Nanobody variants against a PEP-CTERM/exosortase system-associated acyltransferase

The target was a bacterial PEP-CTERM/exosortase system-associated acyltransferase: MLSVSNTMISKSIENNVKLIDAYNYWFDVVPVDTIKLLEEAYRLRYQVYCKENNFETPDAFPDDCETDEFDTRSVHSLLFDRLSRSFVGTVRIILPQRYTPGRSFPIQNICSHPLLADRKLGCTQAAAEISRFAISKEYRRKAEDYRITGASSSYLHERLPVSKELIMPCITLGLIKAIMQMSVEHGITELFAVMEPALLRLLSRFSIYFRPIGPLVDYHGMRQPCYSNIETLMDRVRKERIDVWEVITDEGRLLKRQERAVHFCT

The starting nanobody, numbered sequentially along its chain, was: EVKLVESGGGLVQPGGSLRLSCAASGSTSDIYFMGWYRQTPGKQRDLVADISRYGNKNYGDSVKGRFTISRDNTKNTVYLQMNSLKPEDTAVYYCYGSTLETDKYWGQGTQVTVSS

In silico complex, binder last:
Amino acid sequence: MLSVSNTMISKSIENNVKLIDAYNYWFDVVPVDTIKLLEEAYRLRYQVYCKENNFETPDAFPDDCETDEFDTRSVHSLLFDRLSRSFVGTVRIILPQRYTPGRSFPIQNICSHPLLADRKLGCTQAAAEISRFAISKEYRRKAEDYRITGASSSYLHERLPVSKELIMPCITLGLIKAIMQMSVEHGITELFAVMEPALLRLLSRFSIYFRPIGPLVDYHGMRQPCYSNIETLMDRVRKERIDVWEVITDEGRLLKRQERAVHFCT
Amino acid sequence: EVKLVESGGGLVQPGGSLRLSCAASGSTSDIYFMGWYRQTPGKQRDLVADISRYGNKNYGDSVKGRFTISRDNTKNTVYLQMNSLKPEDTAVYYCYGSTLETDKYWGQGTQVTVSS
């Protein structure tokens, strides 16, 4: 029986490929800074939330763009698959309201915690809520198929074995990198989210930990209100999973920009 | 229509350094990736390095740690700082630009020769 031996050979080849090198070969974070890119993010959200997961009805969005009231004060990123030249995922962060200090974030309507108190006036300028963390099953499948059948003239493609087992991890980490990139650019140090427990478990395998700050809520399925301080999160990832840290911090370069941009309220 | 013009190639001794430049002109607003490939006779072009509009970098294994790519978006120019050069780095170096779609643009190439 040769399947065990072939599997060991395949895993040995995959184990010789550094995660950062595979990620950089396959993916790029694209900040959404044009109307055309914003429409791409909205169409990807429509694909995920309306067509694949039935979280929203398709009839609510006749132009095939899933949007909501928070988009006007959010920043967005897309994850680009360099090989298939398509977008496979998107994520946004909702920024704090600067001029109306009332409720800035959807999480405040479903969770009570001292970290979410309106009185964190100076500190709420450094907080954001992650939402619309979306990976299309259909587009991911296309990206995987392209790696099997696509031609490449790149020398790196010949040296880097195709590894399906790395594609989903890299997509997830690419979206986390997007969150870090947007956070540094906007002076964000505190992240809130209302995550599916399955996503929390996936992130924990990468040593990316968000702390629960309330009970599970029924919010389009069971969801966990959670929080992380970016510095603490990154220190732990660096200690426990240096390979993941290299991807999500761009080998530390993002943290250097964050240190210069951040002003803490005390 | 995009035009890419390389400069900075030449002859250098092993262990030496060179800095390549590539300026893009024309309809450059859609160029997302810029970078460098190299080619030795009888071989395919190999990625040396590229950089996105937002500074995300990708390096070939044989040059990582020795080469540094950078980009000035106001000048539409990409730079390759090549340190600790080896005879194996001898090649024609092509400037490269790409959109997020399928469009790709190539410069004419500049020779880099590493020889004692």
């Amino acid at each position: 029986m040769l399947s065990v031996s072939n599997t060991m050979i395949s895993k040995s080849i995959e184990n010789n490929v550094k995660l950062i090198d595979a990620y950089n070969y396959w993916f790029d974070v694209v900040p959404v800074d044009t109307i055309k890119l914003l429409e791409e993010a909205y169409r990807l959200r429509y694909q995920v939330y309306c067509k694949e997961n039935n979280f929203e009805t398709p009839d609510a969005f006749p132009d095939d763009c899933e949007t909501d009231e928070f988009d006007t004060r959010s920043v967005h990123s897309l994850l680009f698959d360099r090989l298939s030249r398509s977008f496979v995922g998107t994520v946004r962060i909702i920024l704090p309201q600067r001029y109306t200090p009332g409720r800035s974030f959807p999480i405040q309507n479903i969770c009570s915690h001292p970290l979410l108190a309106d009185r964190k006036l100076g500190c709420t300028q450094a907080a954001a809520e992650i939402s619309r963390f979306a990976i299309s099953k259909e587009y991911r499948r296309k990206a995987e198929d392209y790696r099997i059948t696509g031609a490449s003239s790149s020398y790196l493609h010949e040296r880097l074995p195709v590894s399906k087992e790395l594609i989903m991890p890299c997509i997830t980490l690419g979206l986390i990198k997007a969150i870090m990139q947007m956070s540094v650019e906007h002076g964000i140090t505190e992240l809130f989210a209302v995550m599916e427990p399955a996503l929390l478990r996936l992130l924990s395998r990468f040593s990316i930990y968000f702390r629960p700050i309330g009970p599970l809520v029924d919010y389009h399925g069971m969801r966990q209100p959670c929080y992380s301080n970016i510095e603490t999160l990154m220190d732990r990832v660096r200690k426990e999973r240096i390979d993941v840290w290299e991807v999500i911090t761009d080998e530390g370069r993002l943290l250097k920009r964050q240190e210069r941009a951040v002003h803490f309220c005390t | 229509e995009v035009k890419l013009v390389e400069s900075g190639g030449g002859l250098v001794q092993p262990g030496g350094s060179l800095r390549l430049s590539c300026a893009a002109s024309g309809s450059t607003s859609d160029i997302y990736f810029m970078g460098w490939y190299r080619q030795t006779p009888g071989k395919q072009r190999d990625l040396v390095a590229d950089i996105s509009r937002y500074g995300n970098k990708n390096y070939g294994d044989s040059v990582k740690g020795r080469f540094t790519i950078s980009r000035d978006n106001t000048k539409n120019t990409v730079y390759l700082q090549m340190n600790s050069l080896k005879p194996e780095d001898t090649a024609v170096y092509y400037c490269y630009g790409s959109t997020l779609e399928t469009d790709k643009y190539w410069g004419q190439g500049t020779q880099v020769t590493v020889s004692s």

All structures and binding outcomes here were predictions, with no experimental measurements behind them.

According to the prediction, Y32F with K57I made the binder far worse at holding the target. In CDR1, Y32 had hydrogen-bonded to target D28 and the V29 backbone while resting against V30, and in CDR2, K57 had sat near the like-charged target R253. The variant could not be placed reliably. Losing the tyrosine hydroxyl may have outweighed any relief from charge repulsion. The starting design remained the template, meaning the best design so far.

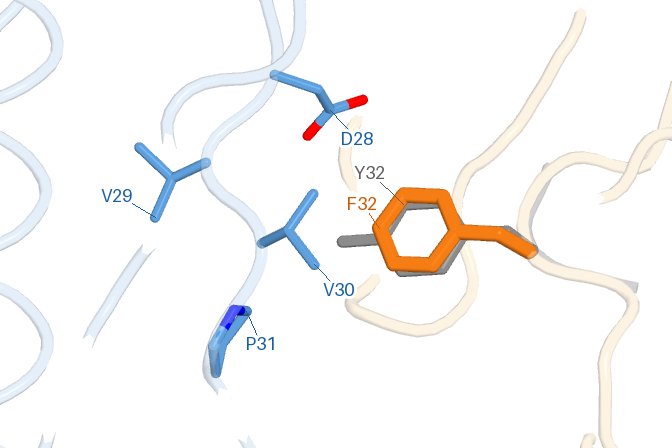
Y32F beside target D28, V29 and V30, with the old side chain gray, the new one orange and target residues blue. Throughout, dashed lines are the polar contacts of just the one model drawn; the description keeps to bonds found in a majority of the models.

The modeled complex suggested that S98A with L100F, both in CDR3, loosened binding. S98 had hydrogen-bonded to target R85, and L100 had nestled against target V30 and F80. The new binding geometry was uncertain, but alanine cannot make that bond, and a rigid ring may have fitted the hydrophobic patch poorly. Neither change was kept.

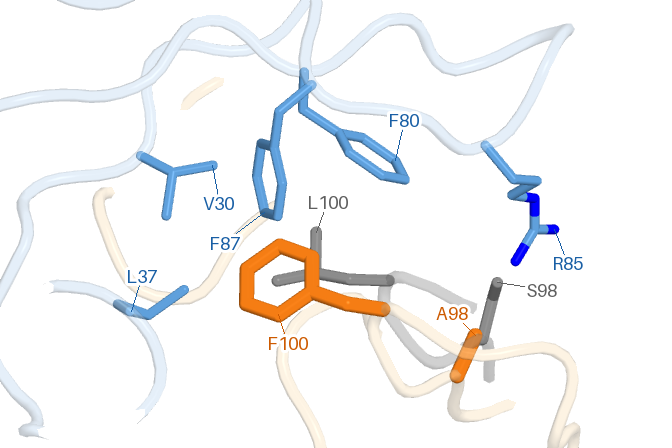
L100F and S98A with target V30, F80, R85 and F87.

The computed verdict on F33I with Y54L was greatly reduced binding. Binder F33 had lain against target D28, F80 and R82, while binder Y54 had covered target P31 and hydrogen-bonded to target D33. No dependable complex emerged, possibly because branched side chains replaced two flat contact surfaces. The template stayed as it was.

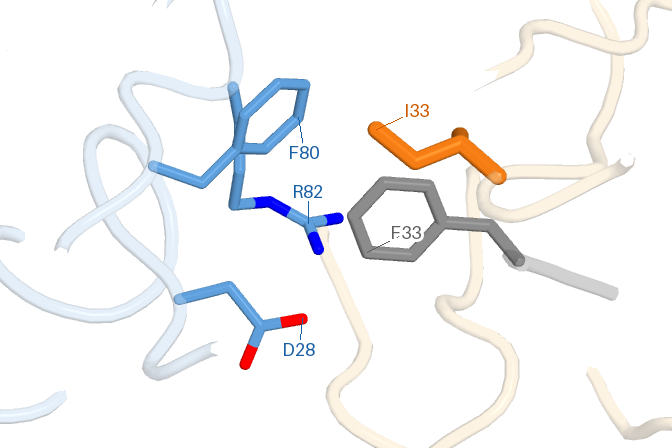
F33I with target D28, F80 and R82.

Predicted binding with Y32F and S52T worsened sharply, and the pair was dropped. S52 in CDR2 had only grazed target D28. The variant had no trustworthy placement, but it again lacked the hydroxyl at binder position 32, and threonine's extra methyl may have crowded the same area around the aspartate.

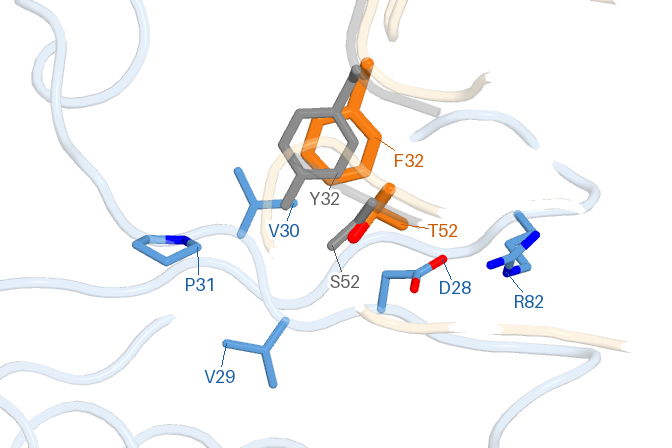
Y32F and S52T with target D28, V29, V30 and R82.

Once K57Y, N58Q and L100V were in the sequence, expected affinity was much lower. Binder K57 had been near target R253, and binder N58 had lightly brushed target N24, Y25 and R82. Valine may have been too short to reach target V30 and F80 as leucine had, although the unresolved binding mode left the cause open. All three were discarded.

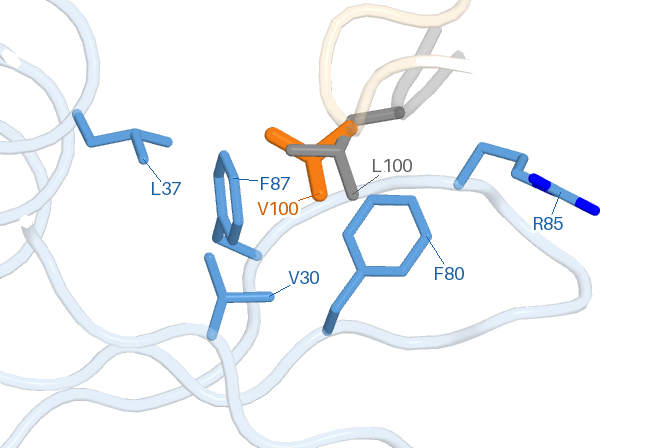
L100V with target V30, F80 and F87.

The predicted effect of K57R with T102D on affinity was beneficial. In CDR3, T102 had scarcely reached target R85, whereas D102 lay against it and formed a salt bridge. Binder R57 still faced the positive charge of target R253 but now made close contact with it. Binder E101 lost its backbone hydrogen bond to R85. The new charge pair plausibly helped, though the changes were not separated, and both entered the template.

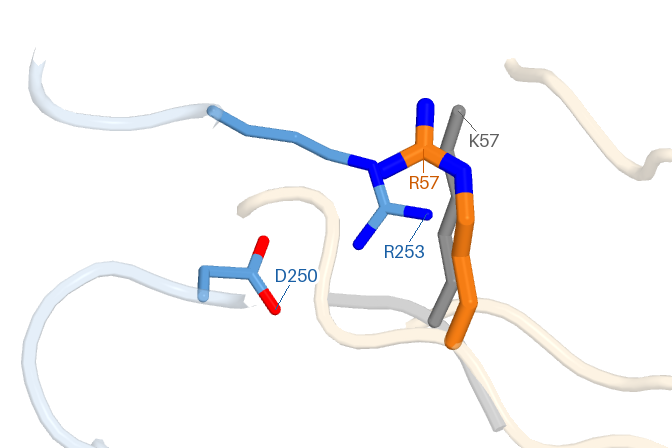
K57R with target D250 and R253.

According to the prediction, Y32L with L100I left the binder far less able to hold the target, so neither was retained. No reliable arrangement was found. Leucine at binder position 32 could not reproduce the hydrogen bonds to target D28 and V29, and isoleucine's different branching may have disturbed the fit at target V30 and F80.

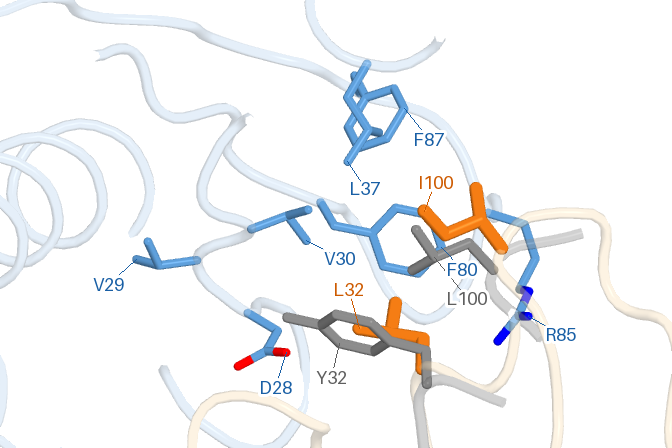
L100I and Y32L with target D28, V29, V30 and F80.

The modeled complex suggested that Y32W, F33Y and K104Y together tightened binding. Binder W32 kept a hydrogen bond to target D28, gave up the one to V29 and spread across both V30 and P31. Binder Y33 added a bond to D28 while still touching F80 and R82. In CDR3, Y104 reached target Y155, where lysine had found no steady partner. More aromatic surface with donors for the aspartate may have explained the gain. This variant became the template.

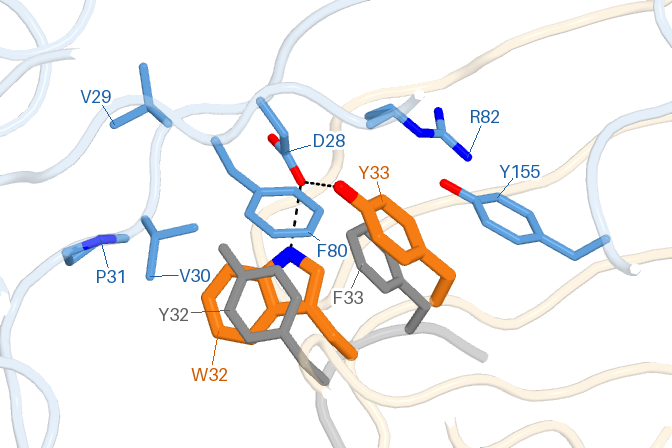
Y32W and F33Y with target D28, V30, P31, F80 and R82.

The computed verdict on S52R with N56F was severely reduced binding. In the template, both CDR2 residues had hydrogen-bonded to target D28, and N56 also to the target F27 backbone. The variant's position was uncertain, but two bulky replacements probably disrupted this compact polar network. They were set aside.

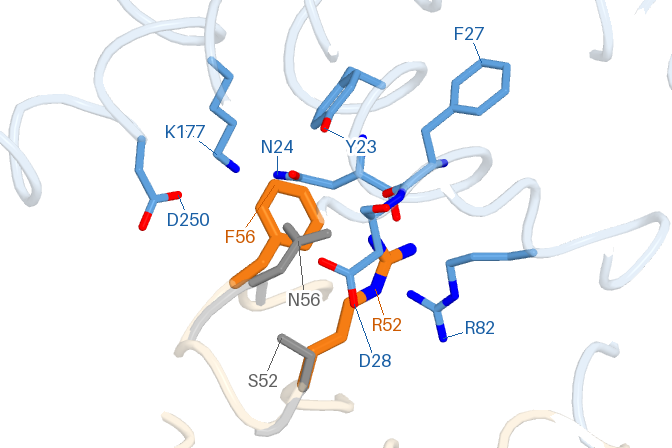
N56F and S52R laid onto the template's pose, with target N24, F27 and D28.

Predicted binding with Y54A, D102W and Y104M worsened. Binder A54 lost the contact with target P31 and only skimmed D28 and V29. W102 leaned on target R85 and Y155 but had no salt bridge, M104 lost contact with Y155, and binder T99 lost its backbone bond to R85. The added tryptophan surface apparently could not repay these losses, and the template stood.

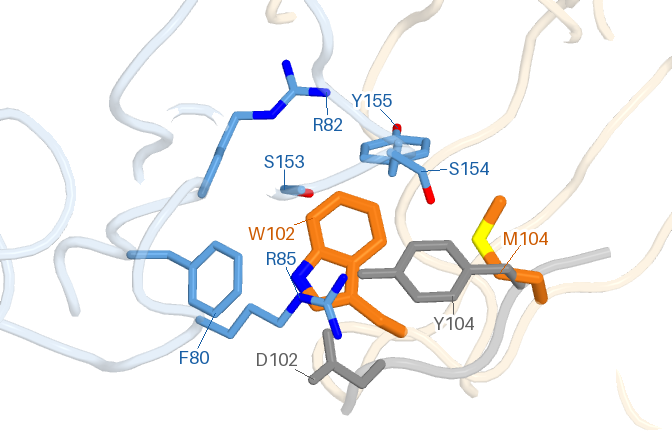
D102W and Y104M with target R85 and Y155.

Once Y33Q and T99D were introduced, expected affinity was much lower, and the variant was rejected. Binder Y33 had engaged target D28, F80 and R82, while binder T99 had bonded to target R85 through its backbone. No convincing complex formed. Loss of the ring was a plausible cause, as in the F33I variant, though aspartate could also have reshaped CDR3.

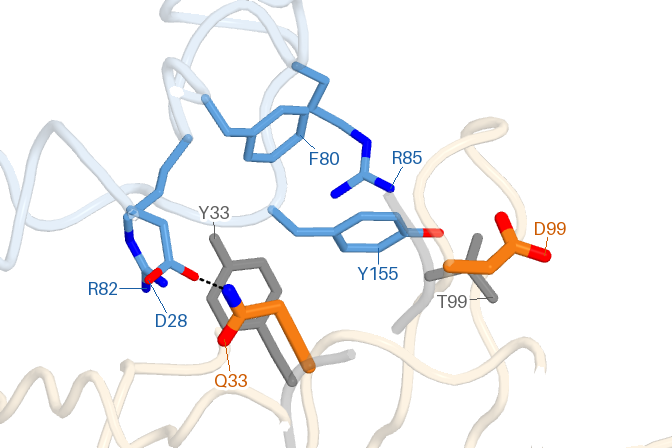
Y33Q and T99D with target D28, F80, R82 and R85.

The predicted effect of N56I, T99L and E101S on affinity was strongly detrimental. Isoleucine could not supply N56's hydrogen bonds to target F27 and D28, nor serine E101's salt bridge to target K36. Whether the backbone bond from binder position 99 to target R85 survived was unknown, since the variant could not be positioned with confidence. None of the changes was carried forward.

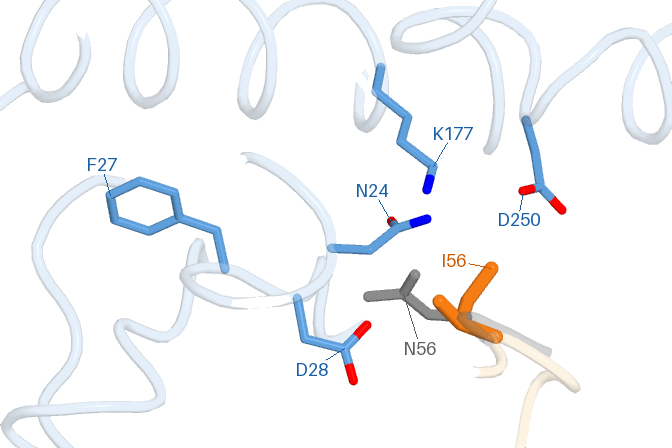
N56I with target N24, F27 and D28.

According to the prediction, Y33F, Y54S and D103E made the binder better at holding the target. Binder F33 lost its contacts with target D28 but stayed against F80 and R82. Binder S54 exchanged contact with target P31 for hydrogen bonds to D28 and the V29 backbone, and binder N56 traded a bond to D28 for one to R82. Position 103 in CDR3 had no steady partner before or after. A small hydroxyl group seemed to suit the polar edge around D28, and all three changes were adopted.

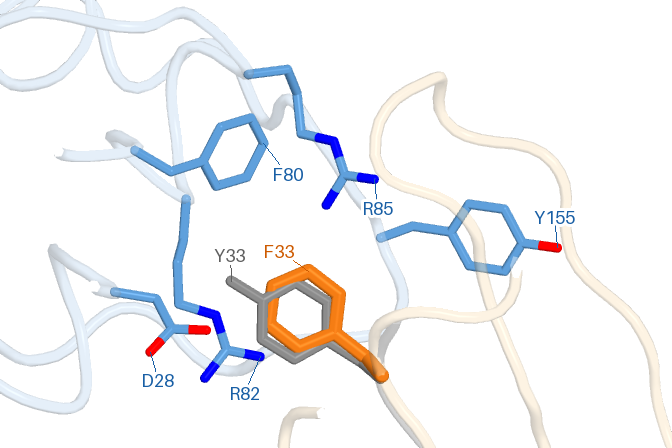
Y33F with target D28, F80 and R82.

The modeled complex suggested that S98T with Y104K tightened binding relative to the template. Both original CDR3 residues by then made only glancing contact with target R85, and neither replacement touched the target consistently. The contacts did not explain the gain. Both changes were carried forward.

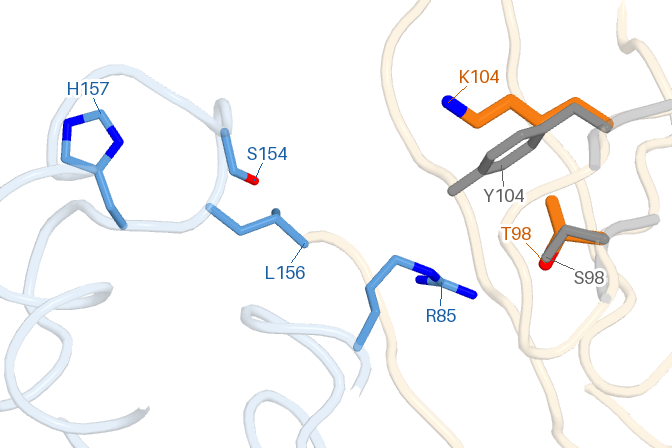
Y104K and S98T with target R85, S154 and L156.

The computed verdict on S52T with N56F was greatly reduced binding. Binder S52 had hydrogen-bonded to target D28, and binder N56 to target N24, R82 and the F27 backbone. The variant found no credible placement, probably because phenylalanine could make none of asparagine's side-chain bonds, because threonine crowded the site, or both. The template was unchanged.

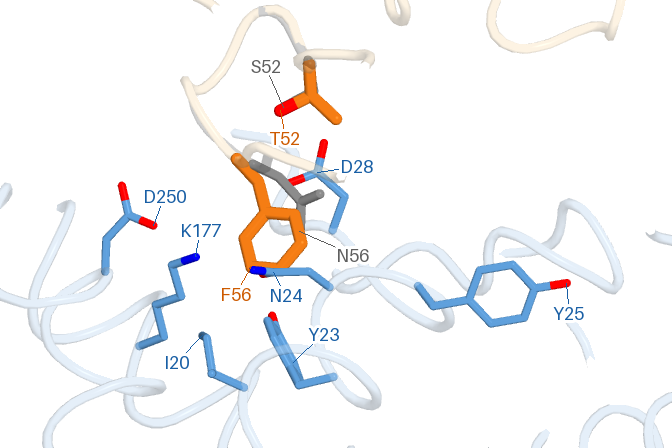
N56F and S52T laid onto the template's pose, with target N24, Y25 and D28.

Predicted binding with R57I and D102E worsened. Binder R57 had by then formed a salt bridge with target D250 as well as touching R253, whereas I57 only brushed target N24. E102 preserved the bridge to target R85, and binder D61 gained one to target R159. Losing the arginine's contacts therefore seemed the likelier cause, although it was not tested alone. Neither change was kept.

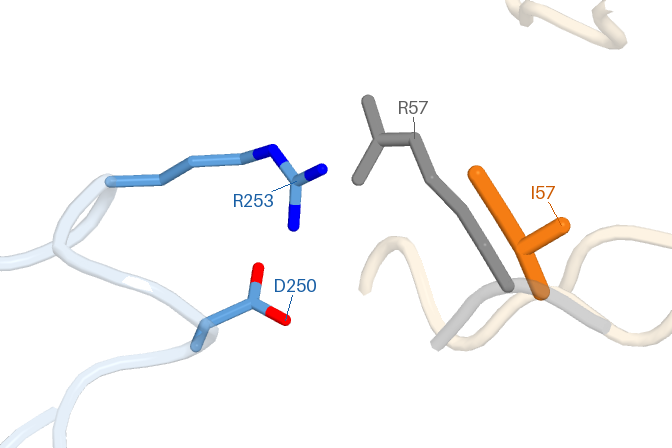
R57I with target D250 and R253.

Once W32F, R53K and T98R were in the sequence, expected affinity was lower. Binder F32 touched target D28 and V30 but lost the hydrogen bond and the reach to P31. Binder R98 brought a positive charge near target R82, while position 53 in CDR2 still had no steady contact. The binder shifted, and its N56 exchanged bonds to target N24 and R82 for one to D28. The missing donor and the repulsion may both have contributed, and the template was retained.

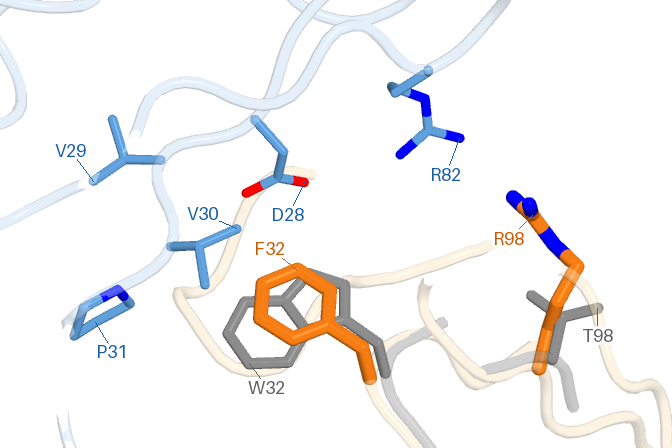
W32F and T98R with target D28, V30, P31 and R82.

The best design carried Y32W, Y54S, K57R, S98T, T102D and D103E, with positions 33 and 104 back at their starting residues. It was predicted to bind far better than the start, through a confidently modeled interface.

Its sequence was: EVKLVESGGGLVQPGGSLRLSCAASGSTSDIWFMGWYRQTPGKQRDLVADISRSGNRNYGDSVKGRFTISRDNTKNTVYLQMNSLKPEDTAVYYCYGTTLEDEKYWGQGTQVTVSS

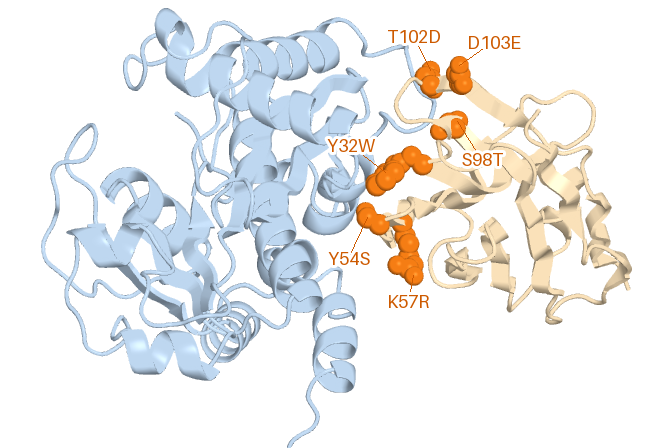
The whole final complex, with the target pale blue, the binder pale orange and side chains that differ from the start as orange spheres.

Overall, the predictions favored hydrogen-bond donors around target D28, flanked by hydrophobic contacts. On the binder, that meant an aromatic donor at 32, a ring at 33 against target F80 and R82, and leucine at 100 against target V30 and F80. In CDR2, they favored serines at 52 and 54 for target D28, and asparagines at 56 and 58 for the polar groups near target N24. Complementary charges completed the interface, with binder D50, R57, K64, E101 and D102 pairing with target R82, D250, D21, K36 and R85, respectively.

Because every variant combined changes, preferences at single positions remained inferences. The predictions disfavored variants that removed the binder's donor at 32 or ring at 33, enlarged S52, made N56 hydrophobic or replaced L100. They also went against variants that gave up the salt bridges at binder positions 57, 101 or 102, or placed a positive charge beside target R82.